# Editing an antibody Fv against ENY2

The target is transcription and mRNA export factor ENY2 from Ascarididae: MSTSGQPVTKAALERRFIESGEGDRMKELLLQRLRETGWVEEVENMCRNVIQTKGIEQVTLEEVVAEVKGQARRAVPDEVKRELMQNIRTFLQQESGINDL

The starting Fv, numbered sequentially along each chain: VH: DVQLQESGPSLVKPSQTLSLTCSVTGDSVTNIGASWIRKFPGNRLEYMGYVFSGGYKYYNPSLKSRISITRDTSKNQYYLDLNSVTTEDTATYYCANTNGSYWGQGTLVTVSA VL: DIVLTQSPATLSVTPGNSVSLSCRASQSVGTRLHWYQQKSHESPRLLIKAASTLLSGIPSRFSGSGSGTDFTLSINSVETEDFGMYFCQQNNNVQYTFGGGTKLEIK

Predicted structure:
């Protein structure tokens, strides 16, 4: 017999995610994993290439970000995405168990 | 448990293309990048080039248009092609992941007539 | 390119003594300086990343310091398995370079 619980909206889960501090923890974990996989170095090299091509006195931070952000997002390793999703699933299971208890 | 292993010919004639394979196990080439590094006689190390898992690549200017680094995701391999070799390309060739934490055992390539 | 000059070229030491190996960069590399060990017939092994961060599994007798242009690898109480070549490597620009190496040998 399954335990009855209140339906949990997407917005309510997002608020709980932020308020519990789990959001901040996952941001820190994500950055750590991105450094460990080499993503940070890859993005830094993309930025250096833009700066070298355009010249440091000719380029703004906004221009570098605009040229790099799409490539940087696409360069996030699938393993990091899967790990993030697993952490979110674990949070949702704990939230569901809390609601049932 | 990531492992890299170089394979290819140990002897190449001058003016030919040196082709090496880096086989990756324990992770996907879509998640890890690779560098090719060589060690000359006399213990000098040179980064030849690298490609990150996201596709950013760089070739050492000293190798100019002679070098190509590619990958095959279905075989989970990286490749090195070095064109127009001379005896000065005689070295031990290594593949490594881009942050240098995993290295193959290296393969000695001799360029000789 | 950024030239890394390692000194001394050879360092002879009795096991149990401590040593310091120097790496000097031709221009600032911030903390983007890494240290490798290579023993005979082995592949290079990353010891220290980002000037001072010791890799997991590396003995705590190894430490790194420095920033900018002057960097030091220190080995406290050298053990027999520590003999071999040591290389610094920089990735502060896209053209990654190695130093010429220091050979650590038994006295």
């Amino acid at each position: 017999m399954s335990t009855s619980g209140q339906p949990v909206t997407k917005a309510a889960l997002e608020r709980r995610f932020i308020e519990s501090g789990e959001g901040d923890r996952m941001k820190e974990l994500l950055l750590q994993r991105l450094r460990e996989t080499g993503w940070v170095e890859e993005v830094e090299n993309m930025c250096r290439n833009v700066i070298q091509t355009k010249g440091i006195e000719q380029v703004t931070l906004e221009e570098v970000v605009a040229e790099v952000k799409g490539q940087a997002r696409r360069a996030v390793p699938d393993e990091v995405k899967r790990e993030l999703m697993q952490n979110i699933r674990t949070f949702l299971q704990q939230e569901s168990g809390i609601n049932d208890l | 448990d990531v492992q890299l292993q170089e394979s290819g010919p140990s002897l190449v004639k001058p003016s030919q293309t040196l082709s090496l394979t880096c086989s990756v196990t324990g992770d996907s080439v879509t998640n890890i990048g690779a560098s090719w590094i060589r060690k000359f006689p006399g213990n000098r190390l040179e980064y030849m080039g690298y490609v990150f898992s996201g596709g950013y690549k760089y070739y050492n200017p000293s190798l100019k248009s002679r070098i190509s680094i590619t990958r095959d995701t279905s075989k989970n391999q990286y490749y090195l092609d070095l064109n127009s070799v001379t005896t000065e390309d005689t070295a031990t060739y290594y593949c490594a992941n881009t942050n240098g934490s995993y290295w193959g055992q290296g393969t000695l390539v001799t360029v000789s007539a | 390119d950024i030239v890394l000059t390692q000194s001394p070229a050879t360092l002879s030491v009795t096991p149990g003594n401590s040593v310091s190996l120097s790496c000097r960069a031709s221009q600032s590399v911030g903390t983007r300086l890494h240290w490798y060990q290579q023993k005979s017939h082995e592949s290079p092994r990353l010891l220290i990343k980002a000037a001072s961060t010791l890799l997991s599994g590396i003995p705590s007798r190894f430490s790194g310091s420095g920033s900018g242009t002057d960097f030091t690898l220190s080995i406290n109480s050298v053990e027999t398995e520590d003999f071999g070549m040591y290389f610094c490597q920089q990735n502060n620009n896209v053209q990654y370079t190695f130093g010429g190496g220091t050979k650590l040998e038994i006295k």

All structures and outcomes here are computed predictions, and none has been confirmed by experiment.

## Heavy-chain Y50S and S53R

Q: How do these CDR-H2 edits fare together?

A: The mutant underperforms the starting design in silico and has no reliable pose. Tyr50 hydrogen-bonds to target Asn45, which serine may be too short to reach. Arginine also adds bulk where Ser53 grazes target Glu42 and Pro77, so either edit could be responsible.

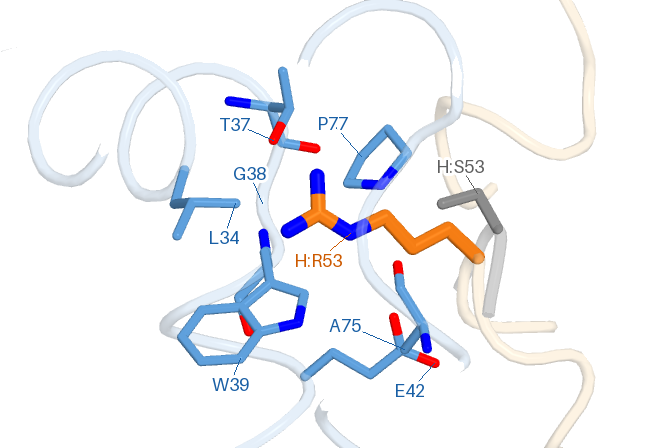
Heavy-chain S53R overlaid on the earlier pose near target Thr37, Glu42 and Pro77, with the old side chain gray, the new orange and target residues blue. These views use one predicted model apiece and draw its polar contacts as dashes; the text goes by what most predictions agree on, which may be fewer bonds.

## Heavy-chain D27Q, Y50R and Y56R, light-chain V94L

Q: What happens when a set of edits turns CDR-H2 tyrosines into arginines?

A: Predicted binding weakens, and the placement is uncertain. D27Q removes a like charge near target Glu79, but the other edits disturb Tyr50's hydrogen bond, Val94's packing on target Asn45, and the Tyr56 ring lying against target Glu42, Asn45 and Met46.

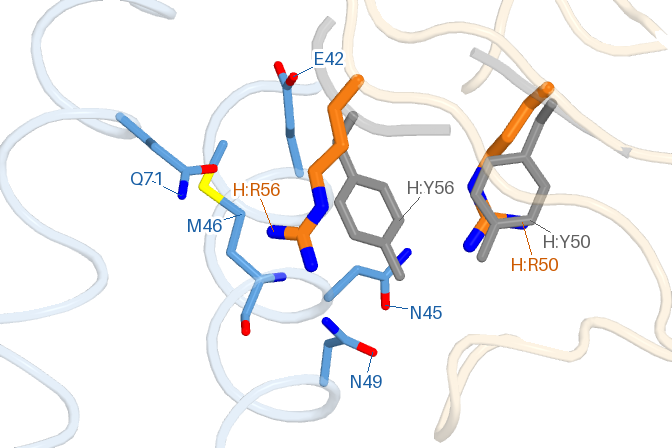
Heavy-chain Y56R and Y50R overlaid on the earlier pose near target Glu42, Asn45 and Met46.

## Light-chain N92F and Y96H

Q: What do these aromatic replacements do in CDR-L3?

A: They underperform in silico, leaving no dependable pose. Asn92 hydrogen-bonds to target Arg48 through its backbone, and Tyr96 hydrogen-bonds to target Asn45. The shorter histidine may miss Asn45, though neither edit is tested alone.

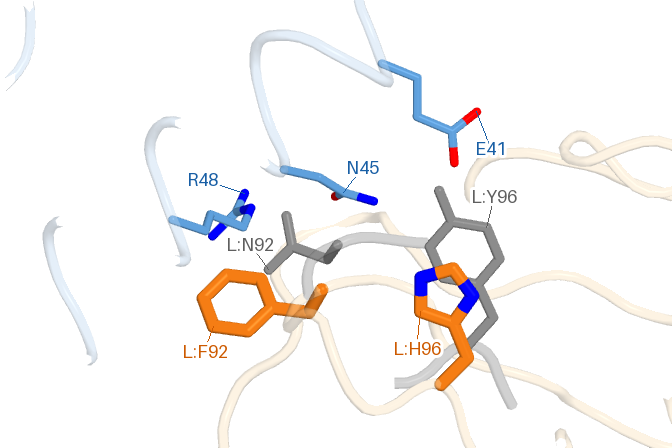
Light-chain Y96H and N92F with target Glu41, Asn45 and Arg48.

## Heavy-chain D27E and F52H, light-chain N93A and V94Y

Q: How does this combination across both chains compare?

A: It is predicted to bind more weakly, with no clear placement. Glu27 retains the negative charge near target Glu79, and Asn93 only skims target Arg48. Likelier causes are replacing Phe52, which rests on target Glu41 and Glu42, or enlarging Val94 beside target Asn45.

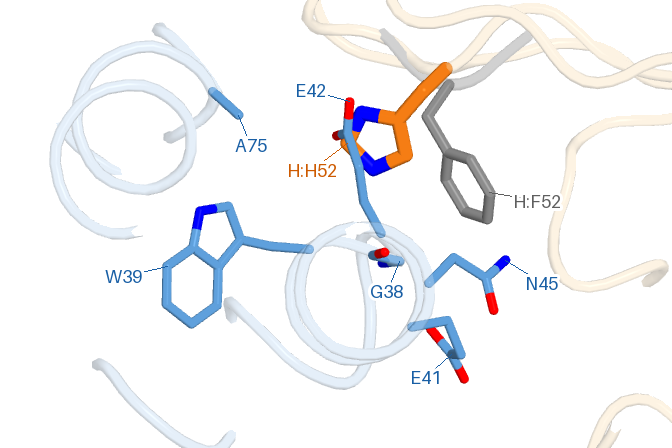
Heavy-chain F52H overlaid on the earlier pose near target Glu41, Glu42 and Asn45.

## Heavy-chain F52Y

Q: What does adding a hydroxyl to this CDR-H2 ring do?

A: The mutant underperforms in silico, and its pose is unresolved. Phe52's fit against target Glu41 and Glu42 may leave little room for an extra polar group.

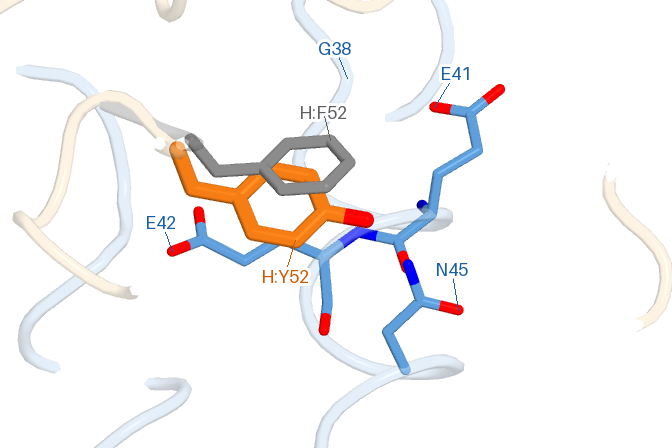
Heavy-chain F52Y overlaid on the earlier pose near target Gly38, Glu41 and Glu42.

## Heavy-chain F52R

Q: And a positive charge at the same position?

A: Weaker binding is predicted, again without a reliable pose. Arginine could in principle pair with target Glu41 or Glu42. Together with the tyrosine result, this suggests the site prefers a nonpolar ring against the glutamates' carbon stems.

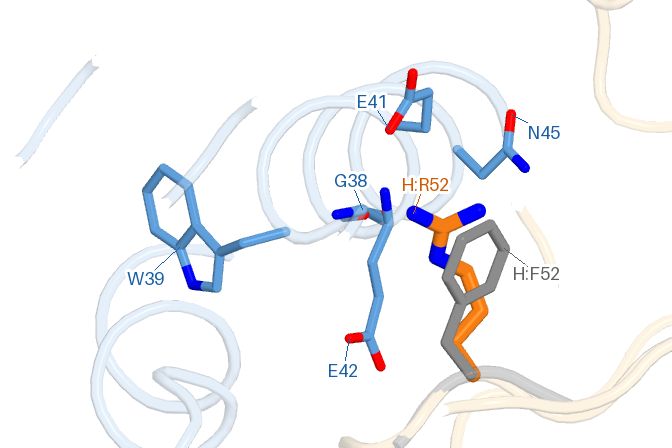
Heavy-chain F52R overlaid on the earlier pose near target Glu41, Glu42 and Asn45.

## Heavy-chain N99R

Q: How does arginine fare in CDR-H3?

A: It outperforms the starting design in silico by a wide margin and becomes the current lead. Asn99 hydrogen-bonds to the backbone of target Glu36. Arg99 keeps that bond, reaches the backbone of target Arg35 and forms a salt bridge with target Glu41. Its length and charge appear well suited to this helix end, where carbonyls and a carboxylate lie close together.

Elsewhere, heavy-chain Phe52 gains packing on target Asn45 and light-chain Arg32 on target Arg48, while light-chain Val94 shifts from target Asn45 to Asn49.

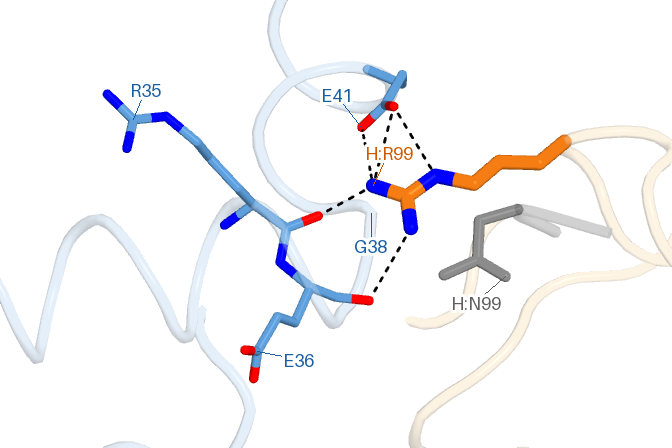
Heavy-chain N99R with target Arg35, Glu36, Gly38 and Glu41.

## Heavy-chain Y50W

Q: What follows from a larger ring at this CDR-H2 position?

A: Predicted binding is much weaker than the current lead's, with no trustworthy pose. Tryptophan, like serine and arginine earlier, lacks the ring hydroxyl that bonds to target Asn45, which suggests that this group's placement matters.

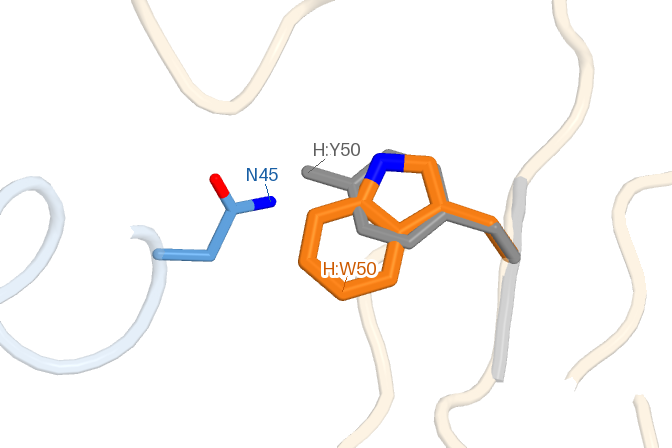
Heavy-chain Y50W overlaid on the earlier pose beside target Asn45.

## Light-chain N92E

Q: What does a negative charge do here in CDR-L3?

A: The mutant performs about the same in silico and is not kept. Glu92 retains the backbone hydrogen bond to target Arg48 but forms no salt bridge, which may explain the tie. Light-chain Val94 regains packing on target Asn45.

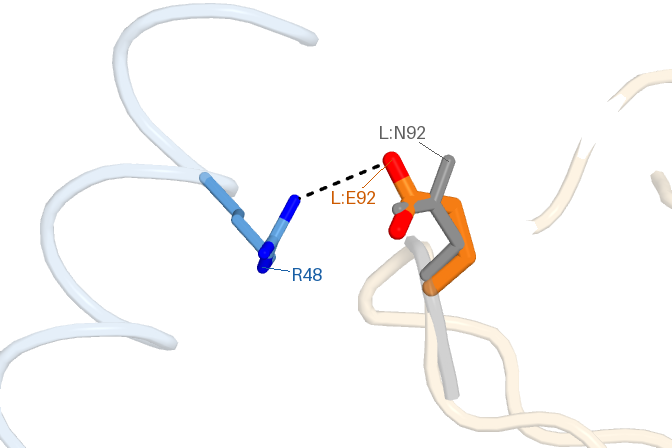
Light-chain N92E beside target Arg48.

## Light-chain N91T and N92R

Q: What about a positive charge there, with threonine next door?

A: The pair is predicted to bind far more weakly and cannot be placed reliably. Asn91 only brushes target Arg48, while Asn92 bonds to it through the backbone. Arg92 might repel Arg48, or Thr91 might reshape the loop.

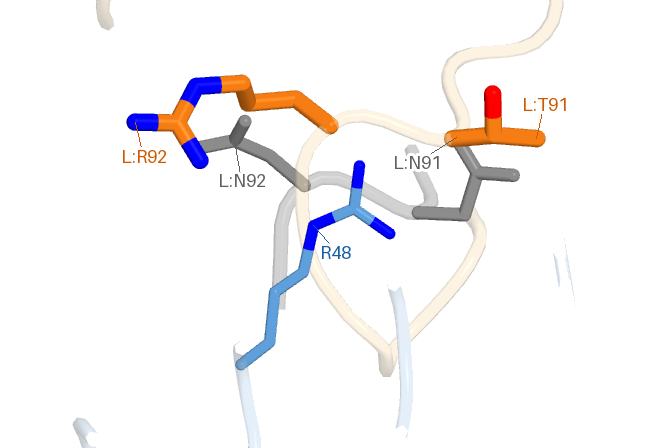
Light-chain N92R and N91T beside target Arg48.

## Heavy-chain S53G and Y58N

Q: How do smaller residues fare at these CDR-H2 positions?

A: The mutant outperforms the current lead in silico, and both edits carry forward. Ser53 grazes target Thr37 and Glu42, Gly53 grazes only Glu42, and position 58 has no lasting contact either way. Light-chain Val94 regains packing on target Asn45, but so it does in the neutral N92E mutant. The contacts leave this gain unexplained.

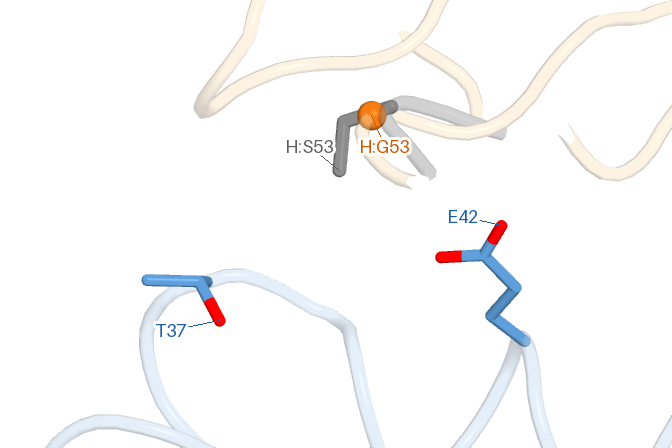
Heavy-chain S53G with target Thr37 and Glu42.

## Heavy-chain T30S, light-chain N93D

Q: What comes of these conservative edits in CDR-H1 and CDR-L3?

A: Predicted binding is essentially unchanged, so the current lead stays. Ser30 loses Thr30's faint touch on target Pro77. Asp93 hydrogen-bonds to target Gln52 where Asn93 packs against it, but light-chain Val94 loses its backbone bond to Gln52. These changes may cancel.

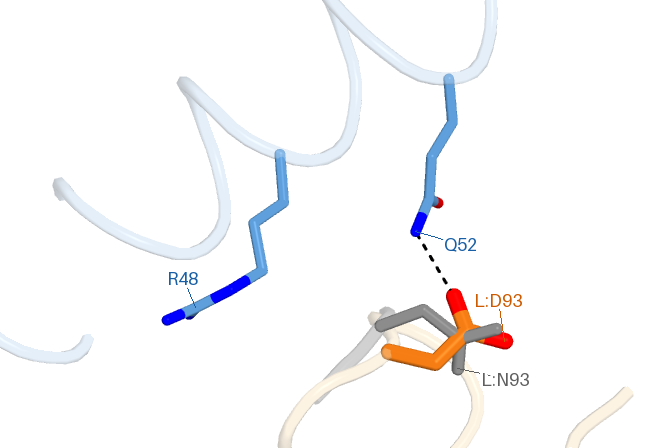
Light-chain N93D with target Arg48 and Gln52.

## Heavy-chain G53S, light-chain G30S, L55E and Q95G

Q: What if serine returns to CDR-H2, alongside edits in each light-chain CDR?

A: The mutant underperforms badly in silico, with no dependable pose. Gly53 just brushes target Glu42, and the light-chain positions have no lasting target contact, so contacts do not explain the drop. Adding and removing glycines may alter loop shapes.

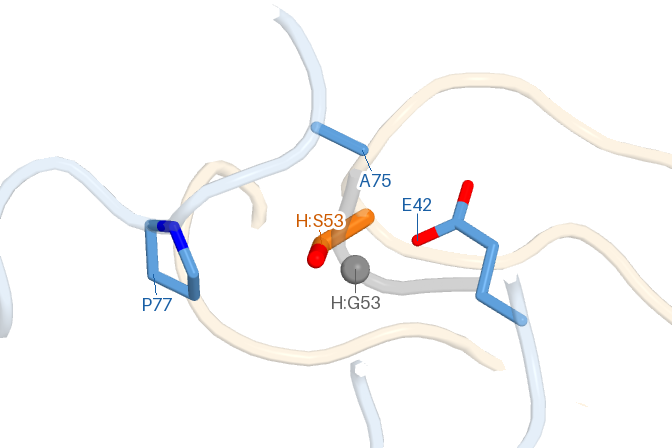
Heavy-chain G53S with target Glu42, Ala75 and Pro77.

## Heavy-chain N31V, Y56F and K57T, light-chain L55M

Q: How does this set, which strips polar groups from CDR-H1 and CDR-H2, compare?

A: It is predicted to bind more tightly and becomes the current lead. Val31 trades Asn31's hydrogen bond to target Glu79 for packing on target Thr37 and Glu79. Phe56 keeps Tyr56's backbone bond to target Glu42 and its packing on Glu42, Asn45 and Met46, and adds Asn49.

Thr57 and Met55, like their predecessors, make no lasting contact. Heavy-chain Phe52 loses packing on target Asn45, and light-chain Asn93 on target Gln52. Better nonpolar packing is a plausible cause, but no edit is isolated.

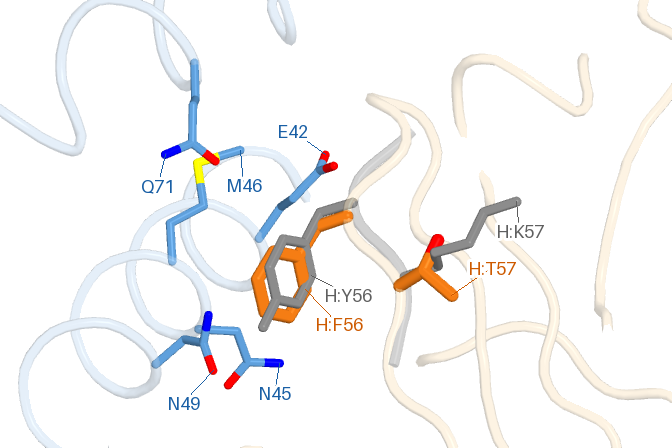
Heavy-chain Y56F and K57T with target Glu42, Asn45, Met46 and Asn49.

## Heavy-chain G54L and F56R

Q: What do leucine and arginine do at the tip of CDR-H2?

A: Much weaker binding is predicted, and the pose is uncertain. Gly54 and Phe56 both hydrogen-bond to target Glu42 through their backbones. Leucine may crowd that close approach, while arginine gives up the ring lying along the target helix.

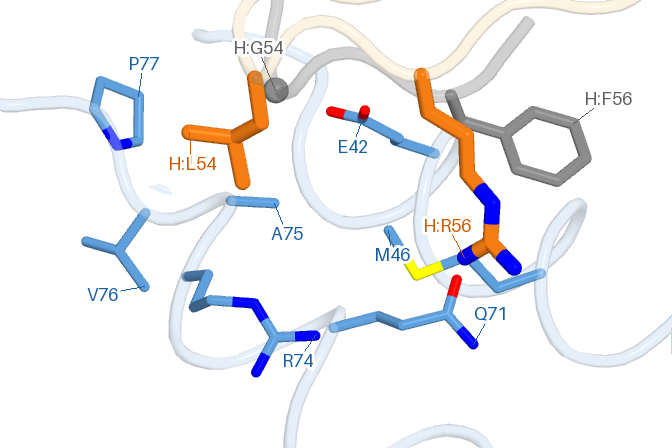
Heavy-chain F56R and G54L overlaid on the earlier pose near target Glu42, Met46 and Ala75.

## Heavy-chain Y50N, F52E, F56Q and R99W

Q: What if CDR-H2 swaps rings for polar side chains while CDR-H3 gains a ring?

A: The mutant falls far below the current lead in silico and has no clear placement. It removes Tyr50's bonding hydroxyl, the packing rings of Phe52 and Phe56, and Arg99's salt bridge to target Glu41. Glu52 also brings negative charge toward target Glu41 and Glu42. Any of these could contribute.

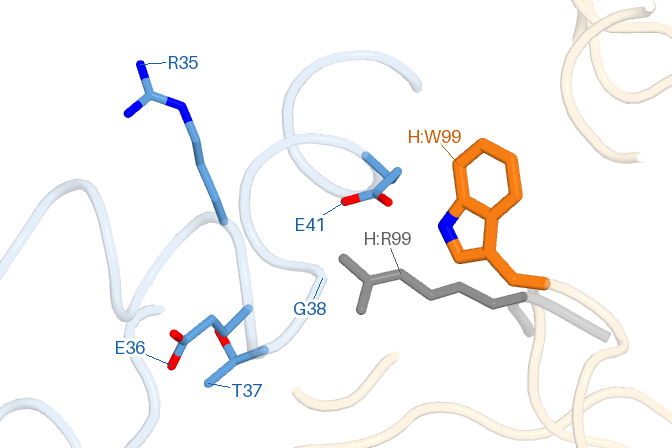
Heavy-chain R99W overlaid on the earlier pose near target Arg35, Glu36 and Glu41.

## Heavy-chain F56L

Q: How does an aliphatic side chain compare with this CDR-H2 ring?

A: It is predicted to bind more weakly. Leu56 keeps the backbone bond to target Glu42 and packs on Glu42, Asn45 and Met46, but misses Asn49. Heavy-chain Arg99 loses its bond to target Glu36, and light-chain Arg32 and Val94 lose packing on target Arg48 and Asn49, respectively.

New packing of heavy-chain Phe52 on target Asn45 and Arg99 on target Gly38 does not compensate. The ring's breadth seems to matter beyond hydrophobicity alone.

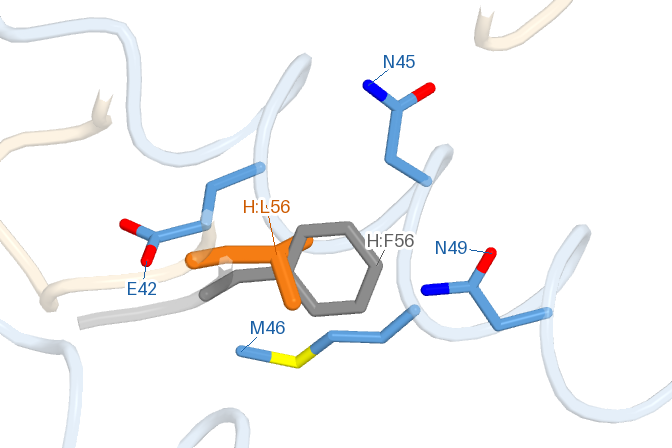
Heavy-chain F56L with target Glu42, Asn45, Met46 and Asn49.

## Heavy-chain R99G, light-chain V94P

Q: What do glycine in CDR-H3 and proline in CDR-L3 do?

A: The mutant underperforms sharply in silico. Gly99 merely grazes target Glu41, losing the salt bridge and the bonds to the backbone of target Arg35 and Glu36. Pro94 still packs on target Asn45 and Arg48, but loses Asn49 and the backbone bond to Gln52, perhaps because proline has no amide hydrogen. New hydrogen bonds from light-chain Asn91 and Tyr96 to target Glu41 do not make up the difference.

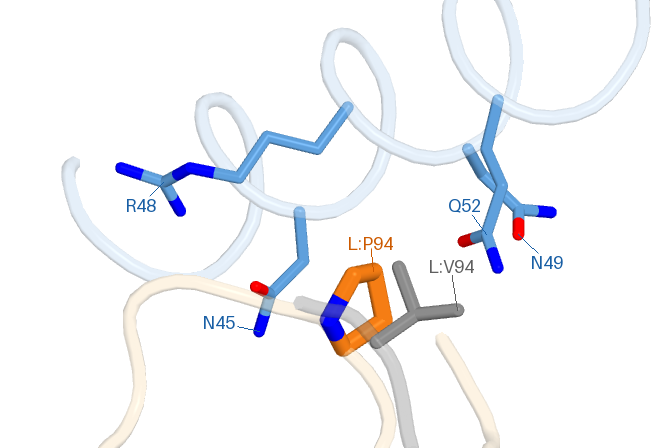
Light-chain V94P with target Asn45, Arg48, Asn49 and Gln52.

## The resulting design

The best design overall carries heavy-chain N31V, S53G, Y56F, K57T, Y58N and N99R, plus light-chain L55M. It far outperforms the starting design in silico, and its interface is predicted with moderate confidence.

Its sequence: VH: DVQLQESGPSLVKPSQTLSLTCSVTGDSVTVIGASWIRKFPGNRLEYMGYVFGGGFTNYNPSLKSRISITRDTSKNQYYLDLNSVTTEDTATYYCANTRGSYWGQGTLVTVSA VL: DIVLTQSPATLSVTPGNSVSLSCRASQSVGTRLHWYQQKSHESPRLLIKAASTLMSGIPSRFSGSGSGTDFTLSINSVETEDFGMYFCQQNNNVQYTFGGGTKLEIK

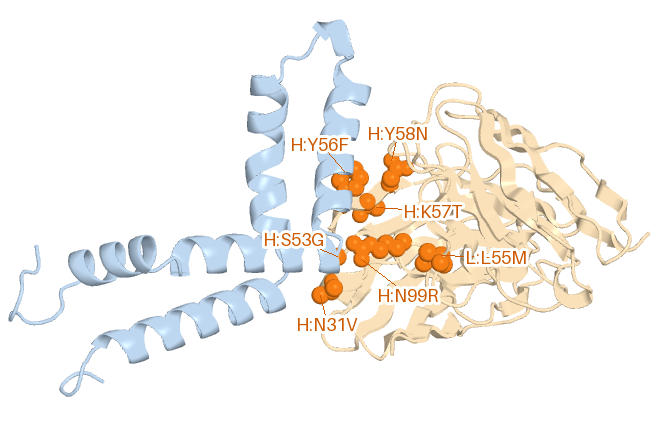
The whole final complex, with the target pale blue, the binder pale orange and side chains that differ from the start as orange spheres.

## What this target wants from a binder

The predictions favor a binder that covers the target helix from Glu41 to Gln52 and grips the end of the preceding helix. The clearest gain comes from a long, positive side chain at heavy-chain 99, where arginine joins target Glu41 to the backbone of Arg35 and Glu36.

In heavy-chain CDR-H2, they favor Tyr50 for hydrogen bonding to target Asn45 and phenylalanines at 52 and 56 for packing. Gly54 and Gly55 offer their backbones to target Glu42. Heavy-chain Val31 packs on target Thr37 and Glu79, though its benefit is seen only in combination.

On the light chain, the favored design keeps Arg32 paired with target Glu44, Tyr96 bonded to target Asn45, and a compact Val94 against target Asn45, Arg48 and Asn49. Position 92 reaches target Arg48 through its backbone and accepts asparagine or glutamate.

The predictions disfavor tryptophan at heavy-chain 50, tyrosine or arginine at 52, and leucine at 56. Combinations that enlarge heavy-chain Gly54, remove heavy-chain Arg99 or put arginine at light-chain 92 also fare poorly. Although this target surface is rich in glutamate, added positive charge is favored only where it is seen to reach a partner, and not in place of a packing ring.